Side-chain replacements in an antibody Fv against a helix-turn-helix protein

A helical glutamate, contacted by both antibody chains in the starting model, distinguished the binding site on the target, a helix-turn-helix protein from Eubacteriales. All structures and effects described here came from computational prediction, and none was measured.

Target: MDLDYKKIGVRVRTERKALNLSREKFAEIIDLSVNYVGQIERGEKRFSVDTICRISECLHSSLDYLIKGVDLPNTDKPASELSYLLDKCSKYETSLITDVVKVLIPRIKE

Starting Fv: VH: QVQLVQSGAEVRKPGASVKVSCKASGDSFSSYAYSWVRQAPGQGLEWMGSIRPSDGRTAYAQKFQGRVTITADESTSTAYMELSSLRSEDTAIYYCARNVGHLHFFGSWGKGTLVTVSS VL: DIQMTQSPSTLSASIGDRVTITCRASEGILDFLAWYQQKPGKAPKLLIYKASILDSGAPSRFSGSGSGTDFTLTISSLQPDDFATYYCQQAFSKPFTFGGGTKLEIK

Structure prediction before any mutation:
């Protein structure tokens, strides 16, 4: 039940940057101040439900991902990192990656 | 279901001001953003500005900066647009709209208010 | 300002036809694009927002596609109620500009 606003802020920043949106452009799109966006991304602000919904709509990121997330990439847990990367892929991209992995695994285990 | 009821047609002389109202019914007024879009006779659509009543934040098209003021009154569920220093080019139908979701897409529209500026 | 260029400016089609209207943005707008229908003497009506999401008040024969700079509105089977002027609008950068319109006339 406790929200980790720092992790939420990191996910927001990551998704914004993936779209090549500056903080200024992002703030303009969602009608927030640039300073407030910065506070959110640094985990310094307990934002409203309305605010996180604006962010979700703009970034095409689900509320489940933004709020709960998946485990962040971790060098000690390769499966968690792979799952995180795949969560950012479309169905087509995931299918392509899966097909490549299916070809590779038998060769590696020889 | 929201209905947006706009004030009646206005006639003004050049240099005057006009204030158009937009009363929202059937919704939670402060949960949404409202926008003003105008259309000159035989012309396309032009966004003027928007307001979010919950915190009073506005956004304006630069073309109208300094001449347009958009306000909201939560107690009456009414948004207002005031345009000053009117010119003949300001003759248009002025629409209010409720934004869809939290971005600048214009969902429910009022019927429009004709403002005529003539000497 | 981001210019929105619609084509064609006028389109004639028959009832039952598949109709396609295009909109081009002068710079990338991701998917921050809406489509509106306007009949003479009436307010615009939202059809599509976020490039492809059908508004709840719009008929299912309307669909939208595209991202970046090139966008398309499609009517799968033209009905008599569909003759109107159609506008695209970008919601990416202020001022939120509209296209010049496409007048759809039914033969």
């Amino acid at each position: 039940m406790d929200l980790d606003y720092k992790k939420i802020g990191v996910r927001v920043r990551t998704e914004r940057k993936a779209l090549n949106l500056s903080r200024e452009k992002f703030a303009e799109i969602i009608d927030l101040s640039v300073n407030y966006v910065g506070q959110i991304e640094r985990g310094e602000k307990r934002f409203s439900v309305d605010t996180i919904c604006r962010i979700s709509e703009c970034l095409h990121s689900s509320l489940d991902y933004l709020i709960k997330g998946v485990d962040l990439p971790n060098t000690d847990k390769p499966a968690s990192e792979l799952s995180y990367l795949l969560d950012k892929c479309s169905k087509y991209e995931t299918s392509l990656i899966t097909d490549v992995v299916k070809v590779l695994i038998p060769r590696i285990k020889e | 279901q929201v209905q947006l009821v706009q004030s009646g047609a206005e006639v003004r002389k050049p240099g005057a001001s006009v204030k158009v109202s937009c009363k929202a019914s059937g919704d939670s007024f402060s949960s949404y953003a409202y926008s003003w879009v105008r259309q000159a006779p035989g012309q396309g659509l032009e966004w003027m500005g928007s307001i979010r009543p919950s915190d009073g934040r506005t956004a304006y098209a630069q073309k109208f900066q300094g001449r347009v003021t958009i306000t909201a009154d939560e107690s009456t569920s009414t948004a207002y647009m005031e345009l000053s220093s009117l010119r003949s080019e300001d003759t248009a139908i002025y629409y209010c709209a409720r934004n869809v979701g939290h971005l600048h897409f214009f969902g429910s529209w009022g019927k429009g208010t004709l403002v005529t500026v003539s000497s | 300002d981001i210019q929105m260029t619609q084509s064609p400016s006028t389109l004639s089609a028959s009832i039952g036809d598949r109709v396609t209207i295009t909109c081009r943005a002068s710079e990338g707008i991701l998917d921050f694009l809406a489509w509106y229908q306007q009949k003479p003497g009436k307010a615009p009506k939202l059809l599509i927002y976020k490039a492809s999401i059908l508004d709840s008040g719009a008929p299912s024969r309307f669909s939208g596609s595209g991202s970046g700079t090139d966008f398309t509105l499609t009517i799968s089977s033209l009905q008599p109620d569909d003759f109107a002027t159609y506008y695209c609008q970008q919601a990416f950068s202020k001022p939120f500009t509209f296209g010049g319109g496409t007048k759809l006339e039914i033969k």

Antibody residues are marked HC (heavy chain) or LC (light chain) and numbered sequentially along each chain. Each design was compared with the parent sequence, the best obtained up to that point.

(1) LC K94→Y replaced a CDR-L3 lysine that lay against target E28 and hydrogen-bonded to it through the backbone. Predicted affinity turned out lower, and the parent was kept. No reliable binding geometry emerged, but a positive charge probably suited this acidic neighbourhood better than a ring.

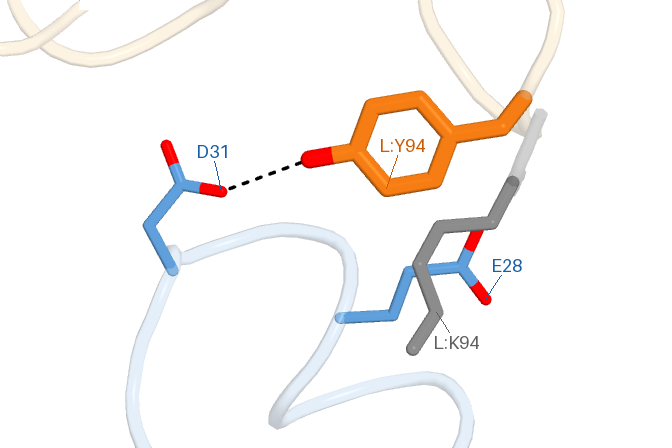
LC K94→Y beside target E28 and D31, with the old side chain gray, the new one orange and target residues blue. Here and below, any dashes link polar atoms that lie close in one sampled model; only those that persist from model to model count as bonds in the text.

(2) HC R57→K + LC S93→P altered residues that hydrogen-bonded to the target D31 backbone and target K25, respectively. The pair was predicted to be highly detrimental to binding and was discarded. The complex could not be modelled reliably. Proline lacks serine's hydroxyl and constrains the backbone, but neither replacement could be blamed individually.

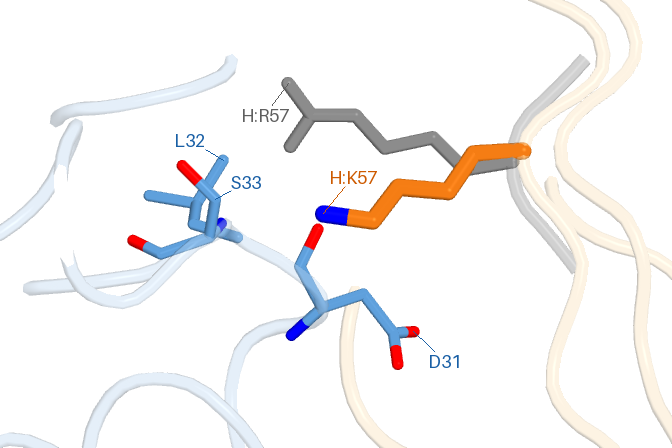
HC R57→K overlaid on the parent's pose, near target D31, L32 and S33.

(3) HC R57→H + LC F32→Y changed the same arginine and a CDR-L1 phenylalanine resting on target I29 and C58. With both made, the Fv was expected to bind worse, so the parent remained. Its placement on the target was uncertain, and the two effects were inseparable.

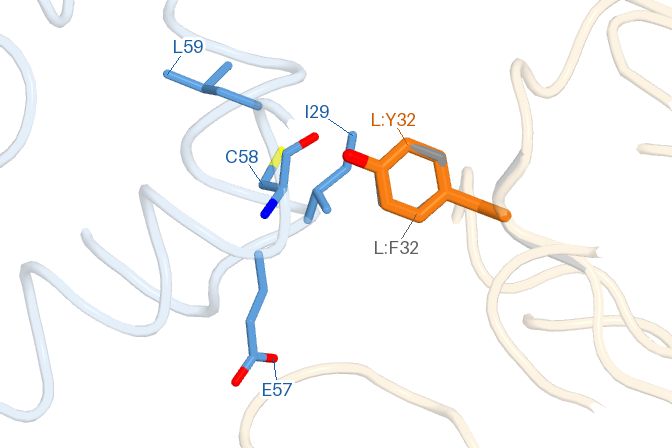
LC F32→Y overlaid on the parent's pose, near target I29, E57, C58 and L59.

(4) LC D31→T + LC S93→E replaced the hydrogen-bond partners of target H60 and K25, respectively. The computed verdict was worse, and neither was retained. No dependable model resulted. Glutamate at LC 93 might have been repelled by target E28, although its effect was not isolated.

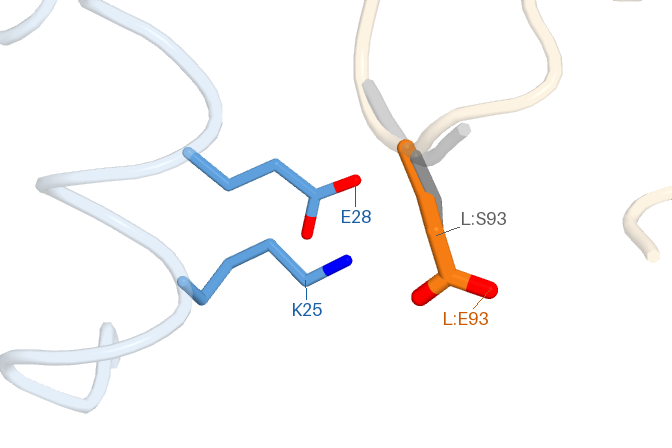
LC S93→E overlaid on the parent's pose, near target K25 and E28.

(5) LC F92→L exchanged a CDR-L3 ring that covered target L21, K25 and I29. Once it was in the sequence, predicted affinity fell, and phenylalanine was kept. The binding geometry was unresolved, but the smaller leucine plausibly covered this largely nonpolar patch less completely.

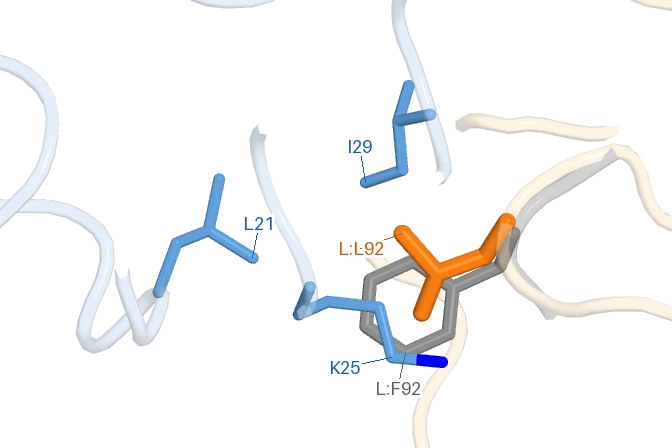
LC F92→L overlaid on the parent's pose, near target L21, K25 and I29.

(6) HC H102→K replaced a CDR-H3 histidine that hydrogen-bonded to target D50, lay along C53, R54 and E57, and made a backbone hydrogen bond to E57. This form was predicted to grip the target more tightly and became the parent. Lysine preserved the packing, formed a salt bridge with target D50 and added a backbone hydrogen bond to R54. Its long, positively charged side chain apparently outweighed the loss of a salt bridge between HC R52 and target D31.

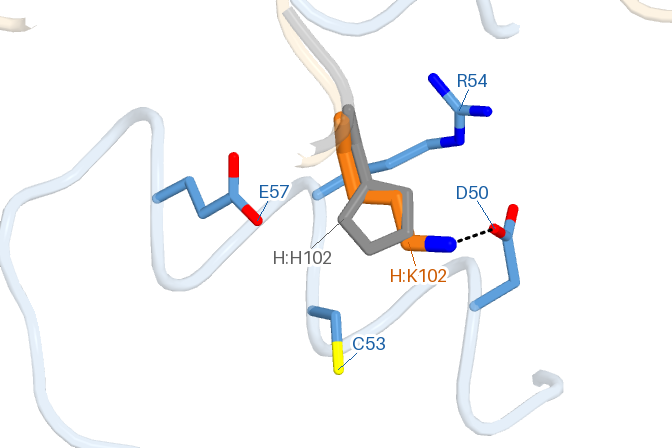
HC H102→K with target D50, C53, R54 and E57, the old binder overlaid on the new pose.

(7) HC R57→F + LC D31→S replaced an arginine that rested on target D31 and bonded to its backbone, and an aspartate that now only grazed target H60. Predicted affinity came out higher, and both were carried forward. HC F57 kept the packing without the hydrogen bond, while LC S31 made no persistent contact. HC L103 gained contact with target C58, and HC H104 with target D31. Closer seating of CDR-H3 may have helped, but neither replacement could be credited alone.

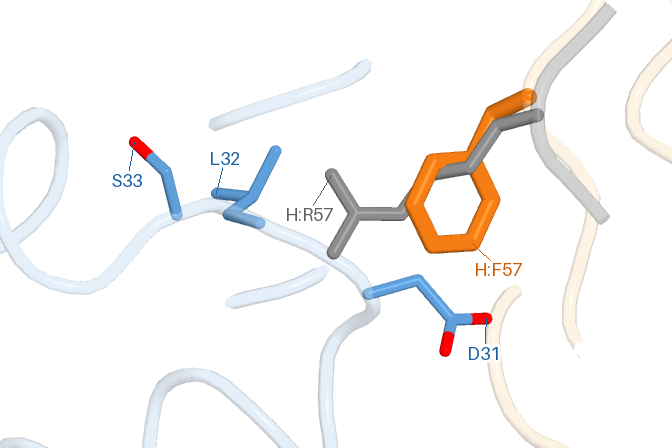
HC R57→F near target D31, L32 and S33.

(8) LC F92→W enlarged the ring lying over target L21, K25 and I29. Relative to the parent, it was predicted to be detrimental and was dropped. Tryptophan retained those contacts and added a backbone hydrogen bond to target K25, but LC K94 lost its hold on target E28. The extra bulk may have displaced the adjoining part of the loop.

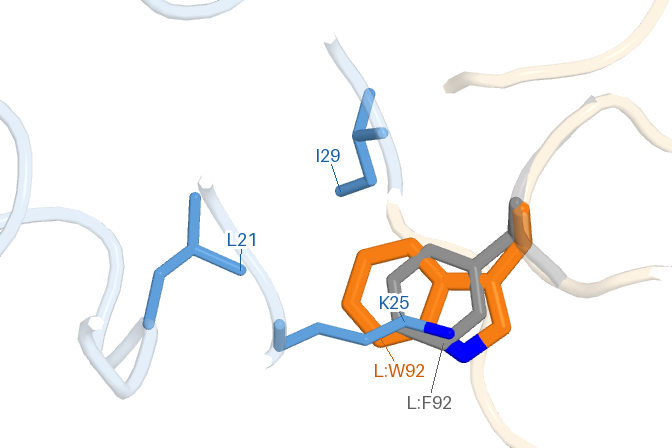
LC F92→W with target L21, K25 and I29, the old binder overlaid on the new pose.

(9) LC L30→Q replaced a CDR-L1 leucine that touched target L21. With this change the Fv was expected to bind worse, and leucine stayed. Glutamine hydrogen-bonded to the target L19 backbone instead, which apparently did not compensate for the lost hydrophobic contact.

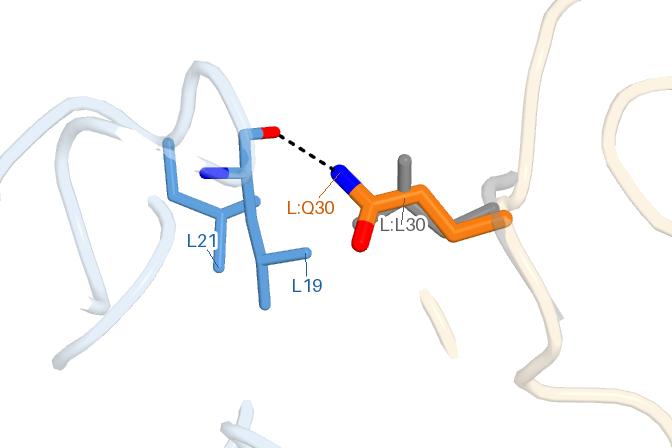
LC L30→Q near target L19 and L21.

(10) HC G101→Y added a side chain where a CDR-H3 glycine only brushed target E57. The predicted result was far worse, leaving the parent unchanged. No trustworthy complex was obtained. Tyrosine may have crowded the target helix or distorted the loop beside HC K102.

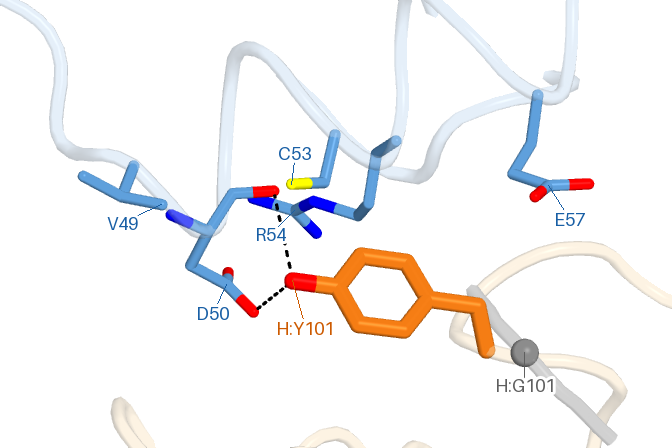
HC G101→Y near target V49, D50, C53, R54 and E57.

(11) HC F57→L + LC L30→D changed residues resting on target D31 and L21, respectively. With both present, predicted affinity dropped sharply, and the design was discarded. The Fv could not be placed reliably. A charge beside target L21 was plausibly unfavourable, in line with design 9, but the individual contributions remained unknown.

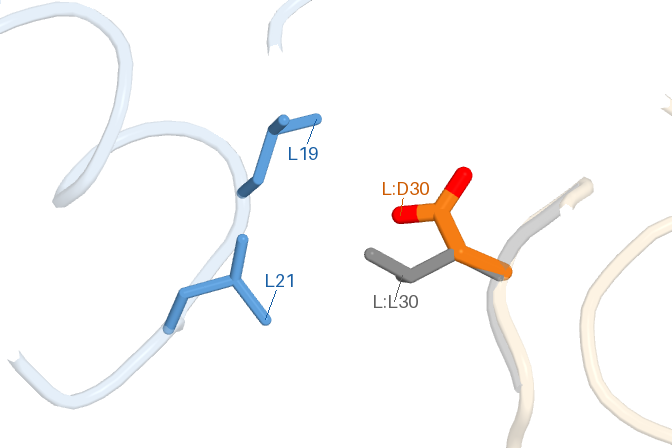
LC L30→D overlaid on the parent's pose, near target L19 and L21.

(12) LC F92→Q put an amide in place of the ring contacting target L21, K25 and I29. This form was predicted to hold the target far less tightly and was rejected. Glutamine reached K25 and I29 but not L21. HC R52 also lost a hydrogen bond to the target D31 backbone, and HC L103 its contact with target C58. Together with leucine and tryptophan, this suggested that both size and hydrophobicity mattered at LC 92.

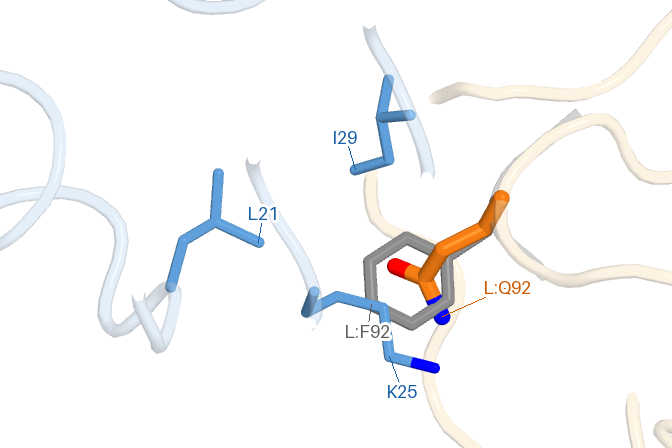
LC F92→Q near target L21, K25 and I29.

(13) HC F57→L + HC G101→Y replaced the ring against target D31 and the glycine skimming target E57. Computed affinity proved far lower, so the parent stood. No reliable arrangement was found. The tyrosine alone had caused a large decline in design 10, leaving the leucine's effect undetermined.

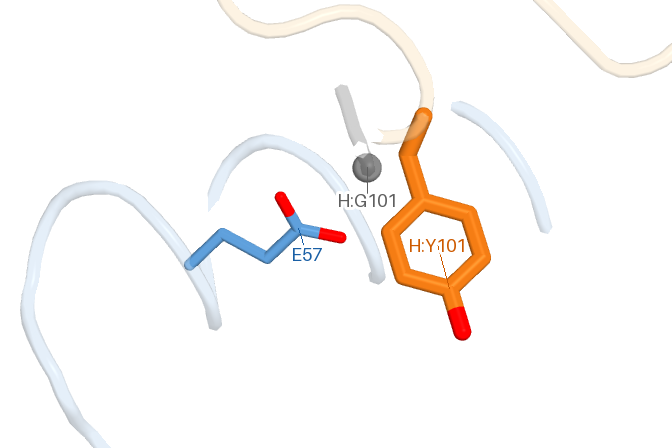
HC G101→Y overlaid on the parent's pose, near target E57.

(14) LC F96→L shrank a CDR-L3 residue with no persistent target contact. It was predicted to benefit binding and was adopted. Leucine made no stable contact either, but LC K94 traded its packing against target E28 for an additional hydrogen bond to that residue's backbone and a salt bridge with target D31. The effect was probably indirect, through repositioning of the loop.

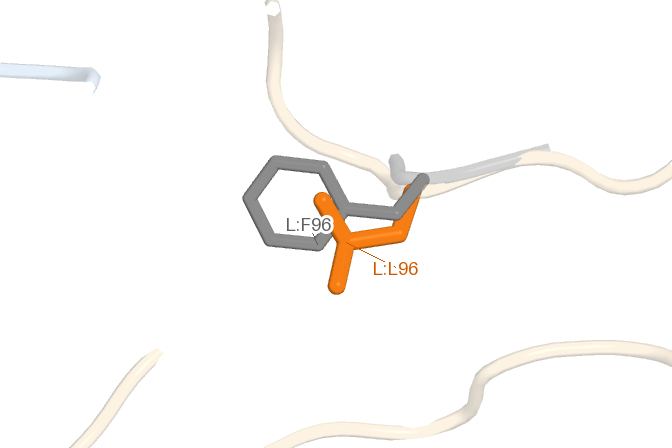
LC F96→L, with the old binder overlaid on the new pose and no target residue close enough to draw.

(15) LC F32→Y added a hydroxyl to the ring lying on target I29 and C58. The resulting Fv was expected to bind worse, and the parent was retained. Tyrosine still touched I29 but exchanged packing against C58 for a hydrogen bond to its backbone. Nonpolar contact seemed the more valuable here.

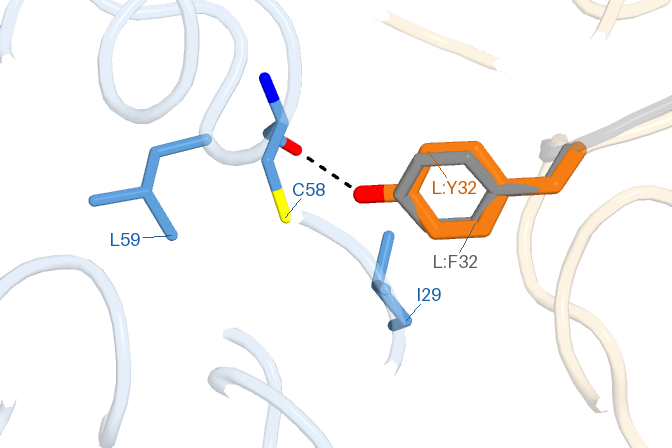
LC F32→Y near target I29, C58 and L59.

Design 14 was the best overall, carrying HC R57→F + HC H102→K + LC D31→S + LC F96→L. Its interface was modelled with confidence, and it was predicted to bind far better than the starting Fv.

Final Fv: VH: QVQLVQSGAEVRKPGASVKVSCKASGDSFSSYAYSWVRQAPGQGLEWMGSIRPSDGFTAYAQKFQGRVTITADESTSTAYMELSSLRSEDTAIYYCARNVGKLHFFGSWGKGTLVTVSS VL: DIQMTQSPSTLSASIGDRVTITCRASEGILSFLAWYQQKPGKAPKLLIYKASILDSGAPSRFSGSGSGTDFTLTISSLQPDDFATYYCQQAFSKPLTFGGGTKLEIK

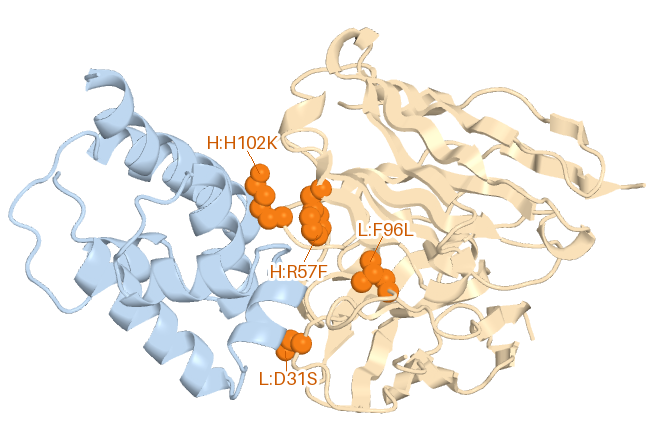
The final complex, with the target pale blue, the binder pale orange and side chains differing from the start as orange spheres.

The predictions favoured hydrophobic side chains over target L21, I29 and C58: leucine at LC 30 and phenylalanine at LC 32 and LC 92. They also favoured lysines facing acidic residues, with HC K102 reaching target D50 and LC K94 engaging target E28 and D31. HC R52, F57 and H104 surrounded target D31, HC L103 and LC K50 contacted target E57, and LC S93 bonded to target K25. Away from the contact surface, leucine was preferred to phenylalanine at LC 96. The models argued against a bulky residue at HC 101, resizing the LC 92 side chain, and trading hydrophobic packing for hydrogen bonds at LC 30 or LC 32.